The target is PetE protein from Bradyrhizobium.

Target sequence: MKLSLFFLASATTLGLCCDPVSAKTVSISIMSGPFRFEPQSVDANPGDTITWTNTTNTQHTISPDQDGAFPEKDPIESKETYSITVPANVGPLPYHCNFHPMNATINVVKP

Starting nanobody, numbered sequentially along the chain like the target: EVQLVESGGGLVQAGGSLRLSCVASGITLSNSAVAWYRQPPGNERDWVATIKKDLTWYADSVKGRFTVSRDNAKNTLYLQMNSLEPEDTATYYCWDYKKDIWGQGTLVTVSS

Structure prediction before any mutation:
């Protein structure tokens, strides 16, 4: 008896071609002592969610160094969160706080 | 060669007003986020207010009493302080985000 197993691989191959995007959430904390983004550098894929949590007792901003690289929002109050969808363009997205001397980078990489 | 110089501090009674100035040289303030900080005696520096483009932000403790502004022609940052309280006593500094530089500070003392 000959078992003809063909095409099981083709369905799996299609799934791998355009990883049906298990968009992931990358978490960043705003920390005190000193004020900083942690991690200071993260890798993310287009379409991922970046979520910042302000763990400090004061307000901060999350401001792209290049205007319009991602949406800037009103100050994030203590214990609040802010999220963006990672833009399509591959490359570094440096950002900072307008209130305190702190900066970080999102590295947009292809999956 | 890049420099920020604060002035306008002094002694004022509670309820009074002062206007602080921060003159920049070697940098154009309109191209940056610029801020006022204050350091109360024996304490750390605290953020007070920021201006960037047409946007302004204030610490909760000064909202409604302090106003930050900028004169681009004079490359000067201002802090108008009204309804001063003794807890506003501090050395006030200006800070430029883009160059990460500080002025030397100007002392404000608010007496009862």

All structures and binding effects described here are computed predictions, not experimental observations.

The first variant puts serine in place of the nanobody's Thr50 and tyrosine in place of its Trp95. Thr50, in CDR2, lies against target Asn98 and Phe99 and hydrogen bonds to the Asn98 backbone, while Trp95, in CDR3, rests on target His100 and Pro101. Relative to the starting design, our initial reference, is this variant a tighter or a looser binder?

Prediction: Much looser. No reliable bound arrangement emerges. Both substitutions remove nonpolar surface next to the same target loop, but their effects cannot be separated here.

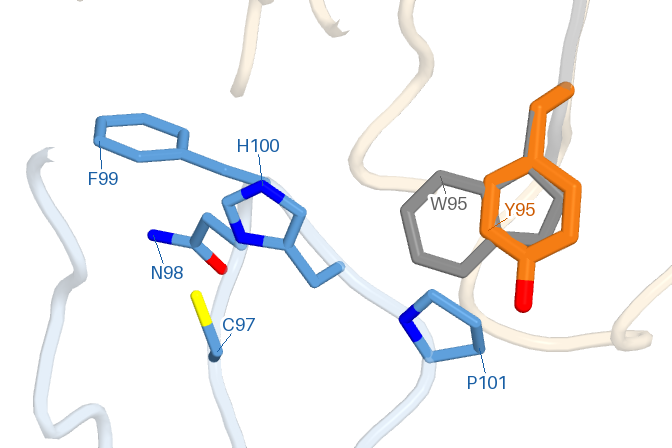
Tyrosine in place of Trp95, overlaid on the reference pose near target residues Cys97 to Pro101, with the old side chain gray, the new one orange and the target blue. Only one of the repeated predictions is pictured each time, with dashes for its possible hydrogen bonds; the text goes by what most predictions agree on, which may be fewer bonds.

If tyrosine in place of Trp95 were the only substitution, altering just the ring that meets target His100 and Pro101, would binding suffer?

Prediction: Yes, severely. The complex is again uncertain, so this substitution is enough to do the damage. Tryptophan's broad double ring probably covers the histidine and proline in a way a single ring cannot.

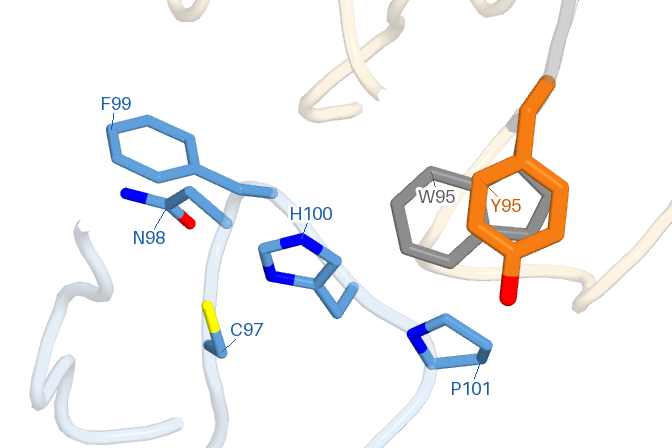
Tyrosine in place of Trp95, overlaid on the reference pose beside target Phe99, His100 and Pro101.

Next come isoleucine in place of Trp57 and lysine in place of Tyr97. Trp57, in CDR2, contacts target Pro75 and Phe99. Tyr97, in CDR3, leans on target His96 and hydrogen bonds to both it and Asp65. How does this variant stack up against the reference?

Prediction: Far behind it. The nanobody cannot be placed with confidence. Losing two aromatic contact surfaces at once is a plausible cause, though either substitution could dominate.

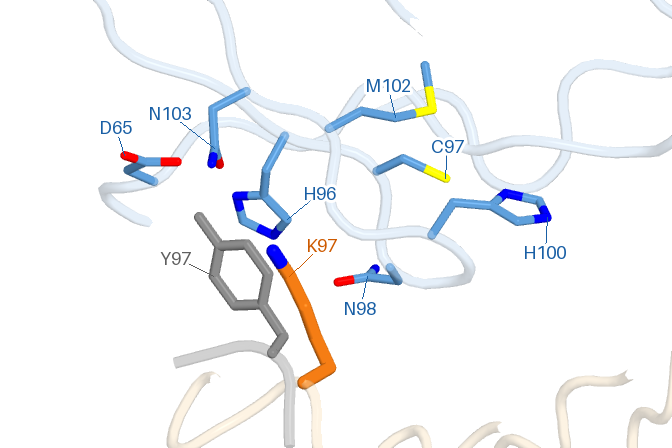
Lysine in place of Tyr97, with target Asp65, His96 and their neighbors.

Does tryptophan in place of Tyr97, the partner of target Asp65 and His96, raise, lower or preserve binding when combined with glutamine in place of Asp100, a CDR3 residue that only grazes target Pro101?

Prediction: The pair lowers it sharply. With no dependable model of the complex, there are no new contacts to show which substitution is responsible.

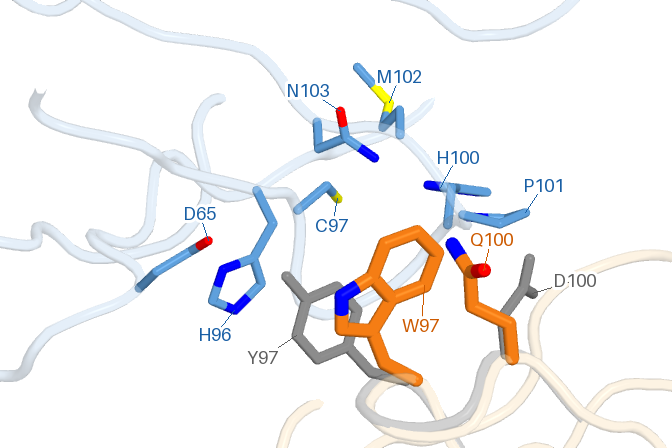
Tryptophan in place of Tyr97 and glutamine in place of Asp100, overlaid on the reference pose near target Asp65, His96 and Pro101.

Now take tryptophan in place of Tyr97 alone, removing the hydroxyl group beside target Asp65 and His96. Is this variant tighter or looser than the reference?

Prediction: Tighter, and it becomes the reference. Trp97 lies against target Asp65 and His96 without tyrosine's hydrogen bonds, so broader contact may compensate for them. Elsewhere, nanobody Trp57 trades target Pro75 for Asp74, and nanobody Lys52 loses its hydrogen bond to target Asn98. The previous variant's predicted loss now points to glutamine at nanobody position 100, at least in that pairing.

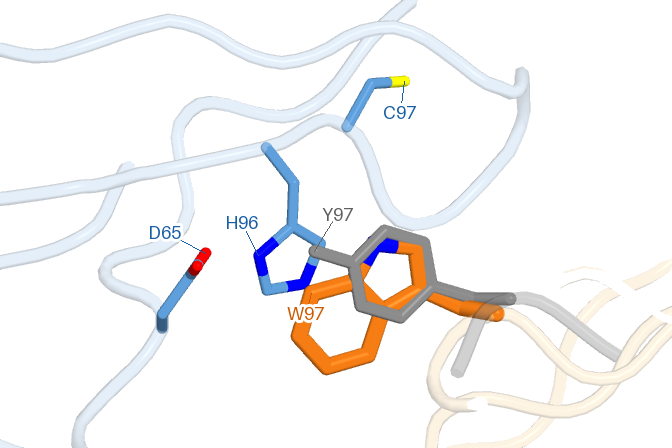
Tryptophan in place of Tyr97, with target Asp65, His96 and Cys97.

Leu55, in CDR2, just brushes target Asp74, and the new Trp97 covers target Asp65 and His96. With phenylalanine in place of both Leu55 and Trp97, would binding suffer?

Prediction: Yes, greatly. Phe55 finds no lasting partner, and Phe97 makes only a faint contact with target Cys97. Nanobody Trp57 regains target Pro75, but Ala33 in CDR1 parts from target Asn98. Losing the hold on His96 may matter, although neither substitution is isolated.

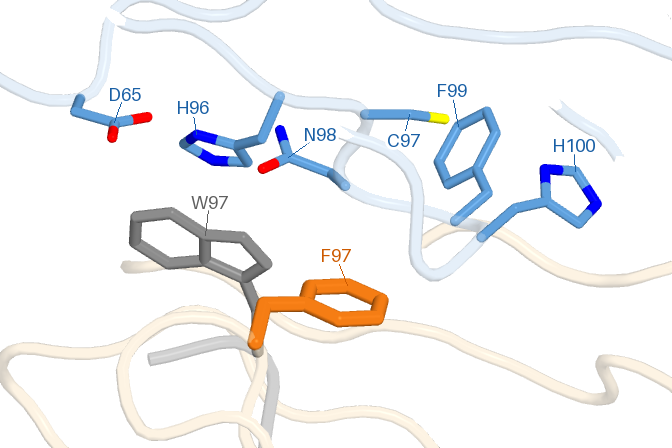
Phenylalanine in place of Trp97, with target Asp65 and His96 to His100.

Trp57 of the reference sits against target Asp74 and Phe99. How does a variant with phenylalanine in place of Trp57 compare on binding?

Prediction: It falls far behind. Yet Phe57 keeps both partners and adds target Pro75, so the contacts do not explain this result.

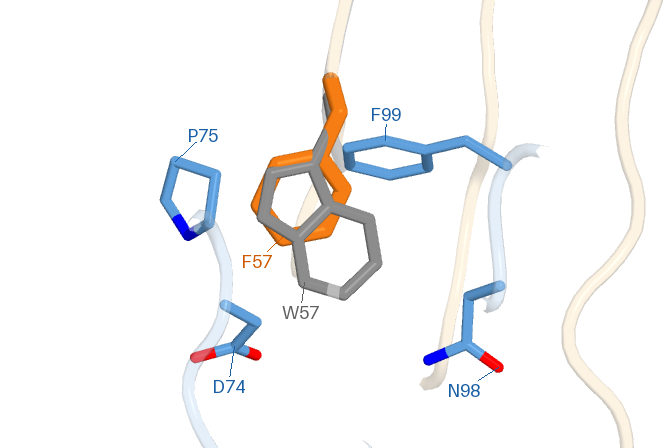
Phenylalanine in place of Trp57, with target Asp74, Pro75 and Phe99.

Consider phenylalanine in place of Trp57, the neighbor of target Asp74 and Phe99, together with glutamate in place of Tyr58, whose backbone hydrogen bonds to target Gln59. Does this raise, lower or preserve binding?

Prediction: It lowers it greatly, leaving no trustworthy pose. Phe57 alone already brings a large predicted loss in this reference, so we learn only that glutamate does not rescue it.

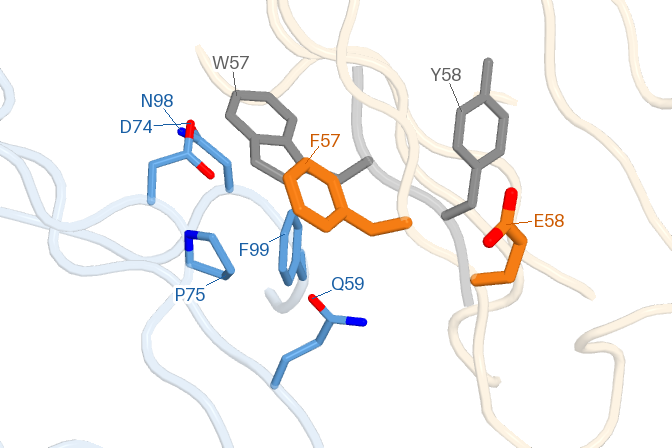
Phenylalanine in place of Trp57 and glutamate in place of Tyr58, with target Gln59, Asp74, Pro75 and Phe99.

Another variant has glutamate in place of Ser30, a CDR1 residue with no persistent target contact, and lysine in place of Leu55, which skims target Asp74. Is it a tighter or a looser binder than the reference?

Prediction: Tighter, and both substitutions carry forward. Lys55 forms a salt bridge with target Asp74, and nanobody Lys52 comes to rest against target Asn98, while Glu30 stays out of contact. A positive charge suits a nearby carboxylate better than leucine does, making the bridge the likeliest explanation, though lysine is not tested alone.

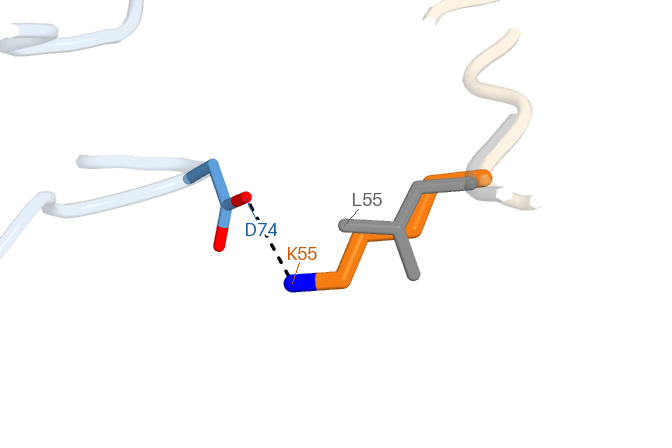
Lysine in place of Leu55, with target Asp74.

Suppose we put tyrosine in place of Trp57, against target Asp74 and Phe99, and tryptophan in place of Asp100, at the fringe of target Pro101. Would binding suffer?

Prediction: Yes, heavily. No convincing complex forms in the model. The smaller ring at nanobody position 57 or the added bulk at 100 could be responsible.

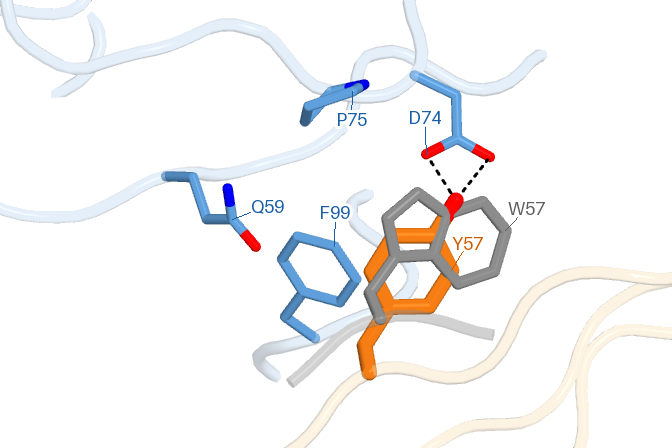
Tyrosine in place of Trp57, with target Gln59, Asp74, Pro75 and Phe99.

Within CDR3, Trp97 lies against target Asp65 and His96, while Lys99 has no regular partner on the target. How does glutamine in place of Trp97, with leucine in place of Lys99, stack up against the reference?

Prediction: Ahead of it, so this variant becomes the reference. Gln97 both touches target His96 and hydrogen bonds to it, while Leu99 makes no lasting contact. Nanobody Lys52 gives up a salt bridge to target Glu72 and its packing against Asn98, though it does hydrogen bond to Asn98 in this design. An amide is a good polar partner for histidine, which may explain the gain, but Leu99 could contribute indirectly.

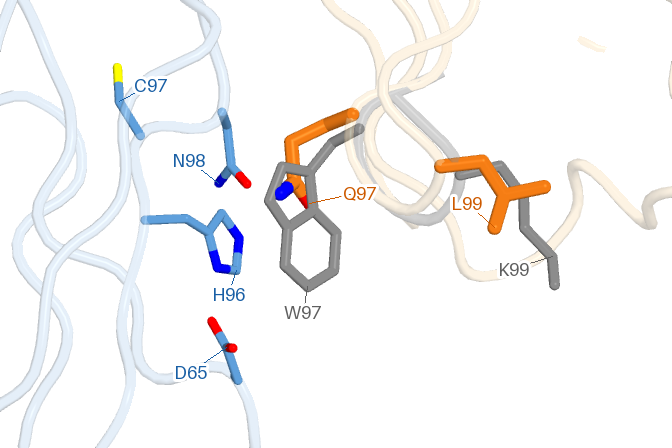
Glutamine in place of Trp97 and leucine in place of Lys99, with target Asp65, His96, Cys97 and Asn98.

Thr50 still nestles against target Asn98 and Phe99, hydrogen bonding to the Asn98 backbone. Does aspartate in place of Thr50 raise, lower or preserve binding?

Prediction: It lowers it drastically, and the pose becomes uncertain. Aspartate lacks threonine's hydroxyl donor and methyl group, and burying its charge beside a phenylalanine is probably costly.

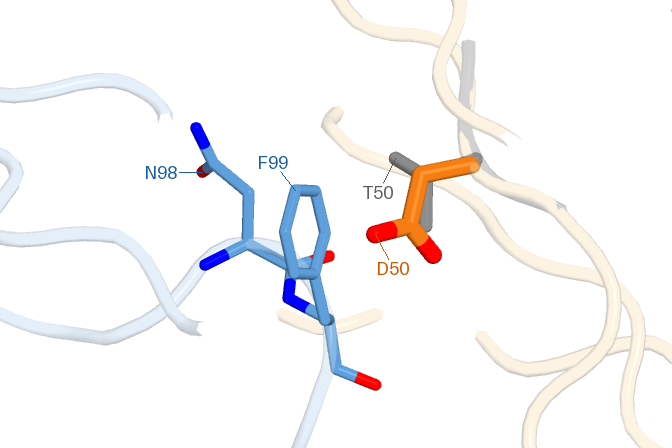
Aspartate in place of Thr50, overlaid on the reference pose beside target Asn98 and Phe99.

The nanobody's small Ala33 touches target Asn98. With leucine in place of Ala33, is the variant tighter or looser than the reference?

Prediction: Looser. Leu33 still meets Asn98, but nanobody Lys52, Lys55 and Gln97 lose their polar links to target Asn98, Asp74 and His96, respectively. The larger side chain may nudge the two surfaces out of register.

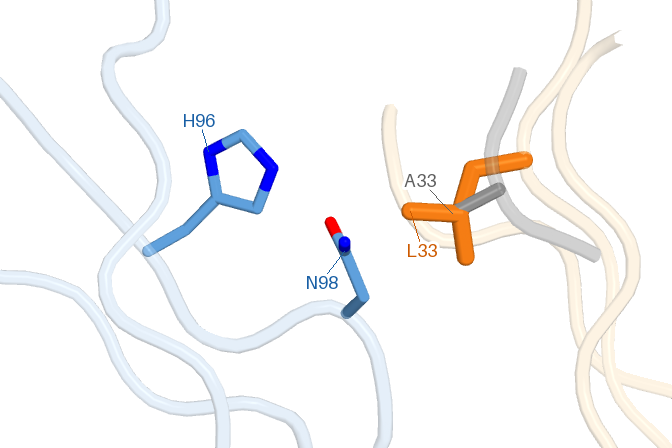
Leucine in place of Ala33, with target His96 and Asn98.

Lys53, in CDR2, forms a salt bridge with target Asp67. If we put asparagine in place of Lys53, would binding suffer?

Prediction: No, it holds about steady, and the reference stays. Asn53 has no stable contact with the target, and nanobody Lys52 loses its hydrogen bond to target Asn98. The Asp67 bridge apparently adds little, perhaps because water competes well for both charges.

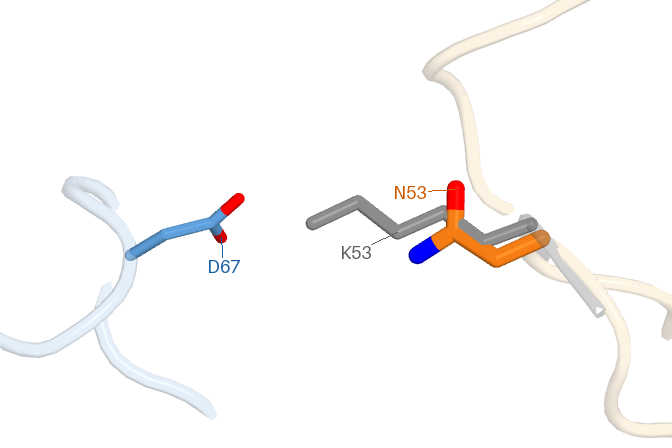
Asparagine in place of Lys53, with target Asp67.

Now try glutamine in place of Lys53, the partner of target Asp67, and histidine in place of Trp95, which in this reference spans target Phe99, His100 and Pro101. How does the variant compare?

Prediction: It is far behind. Gln53 hydrogen bonds to Asp67, but His95 reaches only Pro101. Nanobody Tyr37 gains contacts with target His100 and Pro101, and Lys52 trades target Asn98 for a bridge to Glu72. Meanwhile, nanobody Trp47 loses target Gln59 and Lys55 loses target Asp74. Since position 53 tolerates asparagine, the smaller ring at 95 is the likelier cause, echoing the tyrosine result.

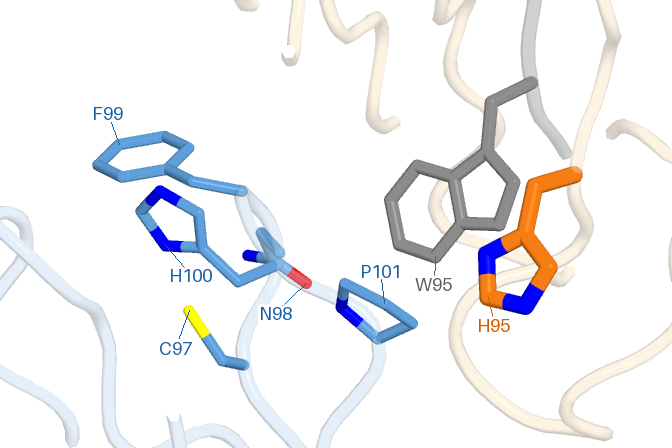
Histidine in place of Trp95, with target residues Cys97 to Pro101.

In the current reference, does phenylalanine in place of Trp57, against target Asp74 and Phe99, raise, lower or preserve binding when joined by asparagine in place of Asp100, which lightly touches target Pro101?

Prediction: The pair roughly preserves it, and the reference stays. Both new residues keep their predecessors' contacts, while nanobody Lys52 loses its hydrogen bond to target Asn98. The earlier penalty for Phe57 evidently depends on context, with Asn100 or the substitutions adopted since then possibly offsetting it.

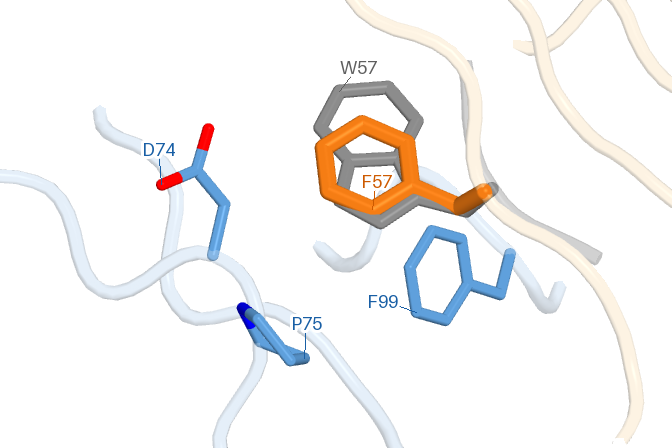
Phenylalanine in place of Trp57, with target Asp74, Pro75 and Phe99.

The best design overall carries glutamate in place of Ser30, lysine in place of Leu55, glutamine in place of Tyr97 and leucine in place of Lys99. It is predicted to bind far better than the starting nanobody, with a confidently modelled interface.

Final sequence: EVQLVESGGGLVQAGGSLRLSCVASGITLENSAVAWYRQPPGNERDWVATIKKDKTWYADSVKGRFTVSRDNAKNTLYLQMNSLEPEDTATYYCWDQKLDIWGQGTLVTVSS

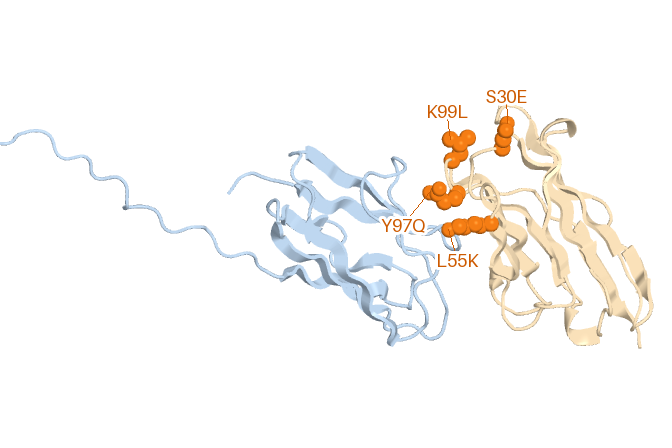
The whole final complex, with the target pale blue, the nanobody pale orange and the side chains that differ from the start as orange spheres.

The predictions favor a binder that fits closely around the target loop from Asn98 to Pro101. On the nanobody, that means a broad tryptophan at 95, a small residue at 33, and threonine at 50, neutral and able to hydrogen bond to the target backbone. Tryptophan is the safest choice at 57, though phenylalanine passes in one setting. Nanobody Tyr37 and Trp47 also meet target Phe99, and the Tyr58 backbone holds target Gln59, but their individual contributions are untested.

Around this core, the predictions favor a positive lysine at nanobody position 55 for target Asp74, and a residue at 97 that engages target His96, with glutamine in the best design and tryptophan also doing well. Both Lys55 and Gln97 arrive with a second substitution, so their credit is inferred. The salt bridge to target Asp67 looks dispensable. The changes to avoid, on these predictions, are smaller rings at nanobody position 95, a negative charge at 50 and added bulk at 33, and side chains larger than aspartate at 100 deserve caution.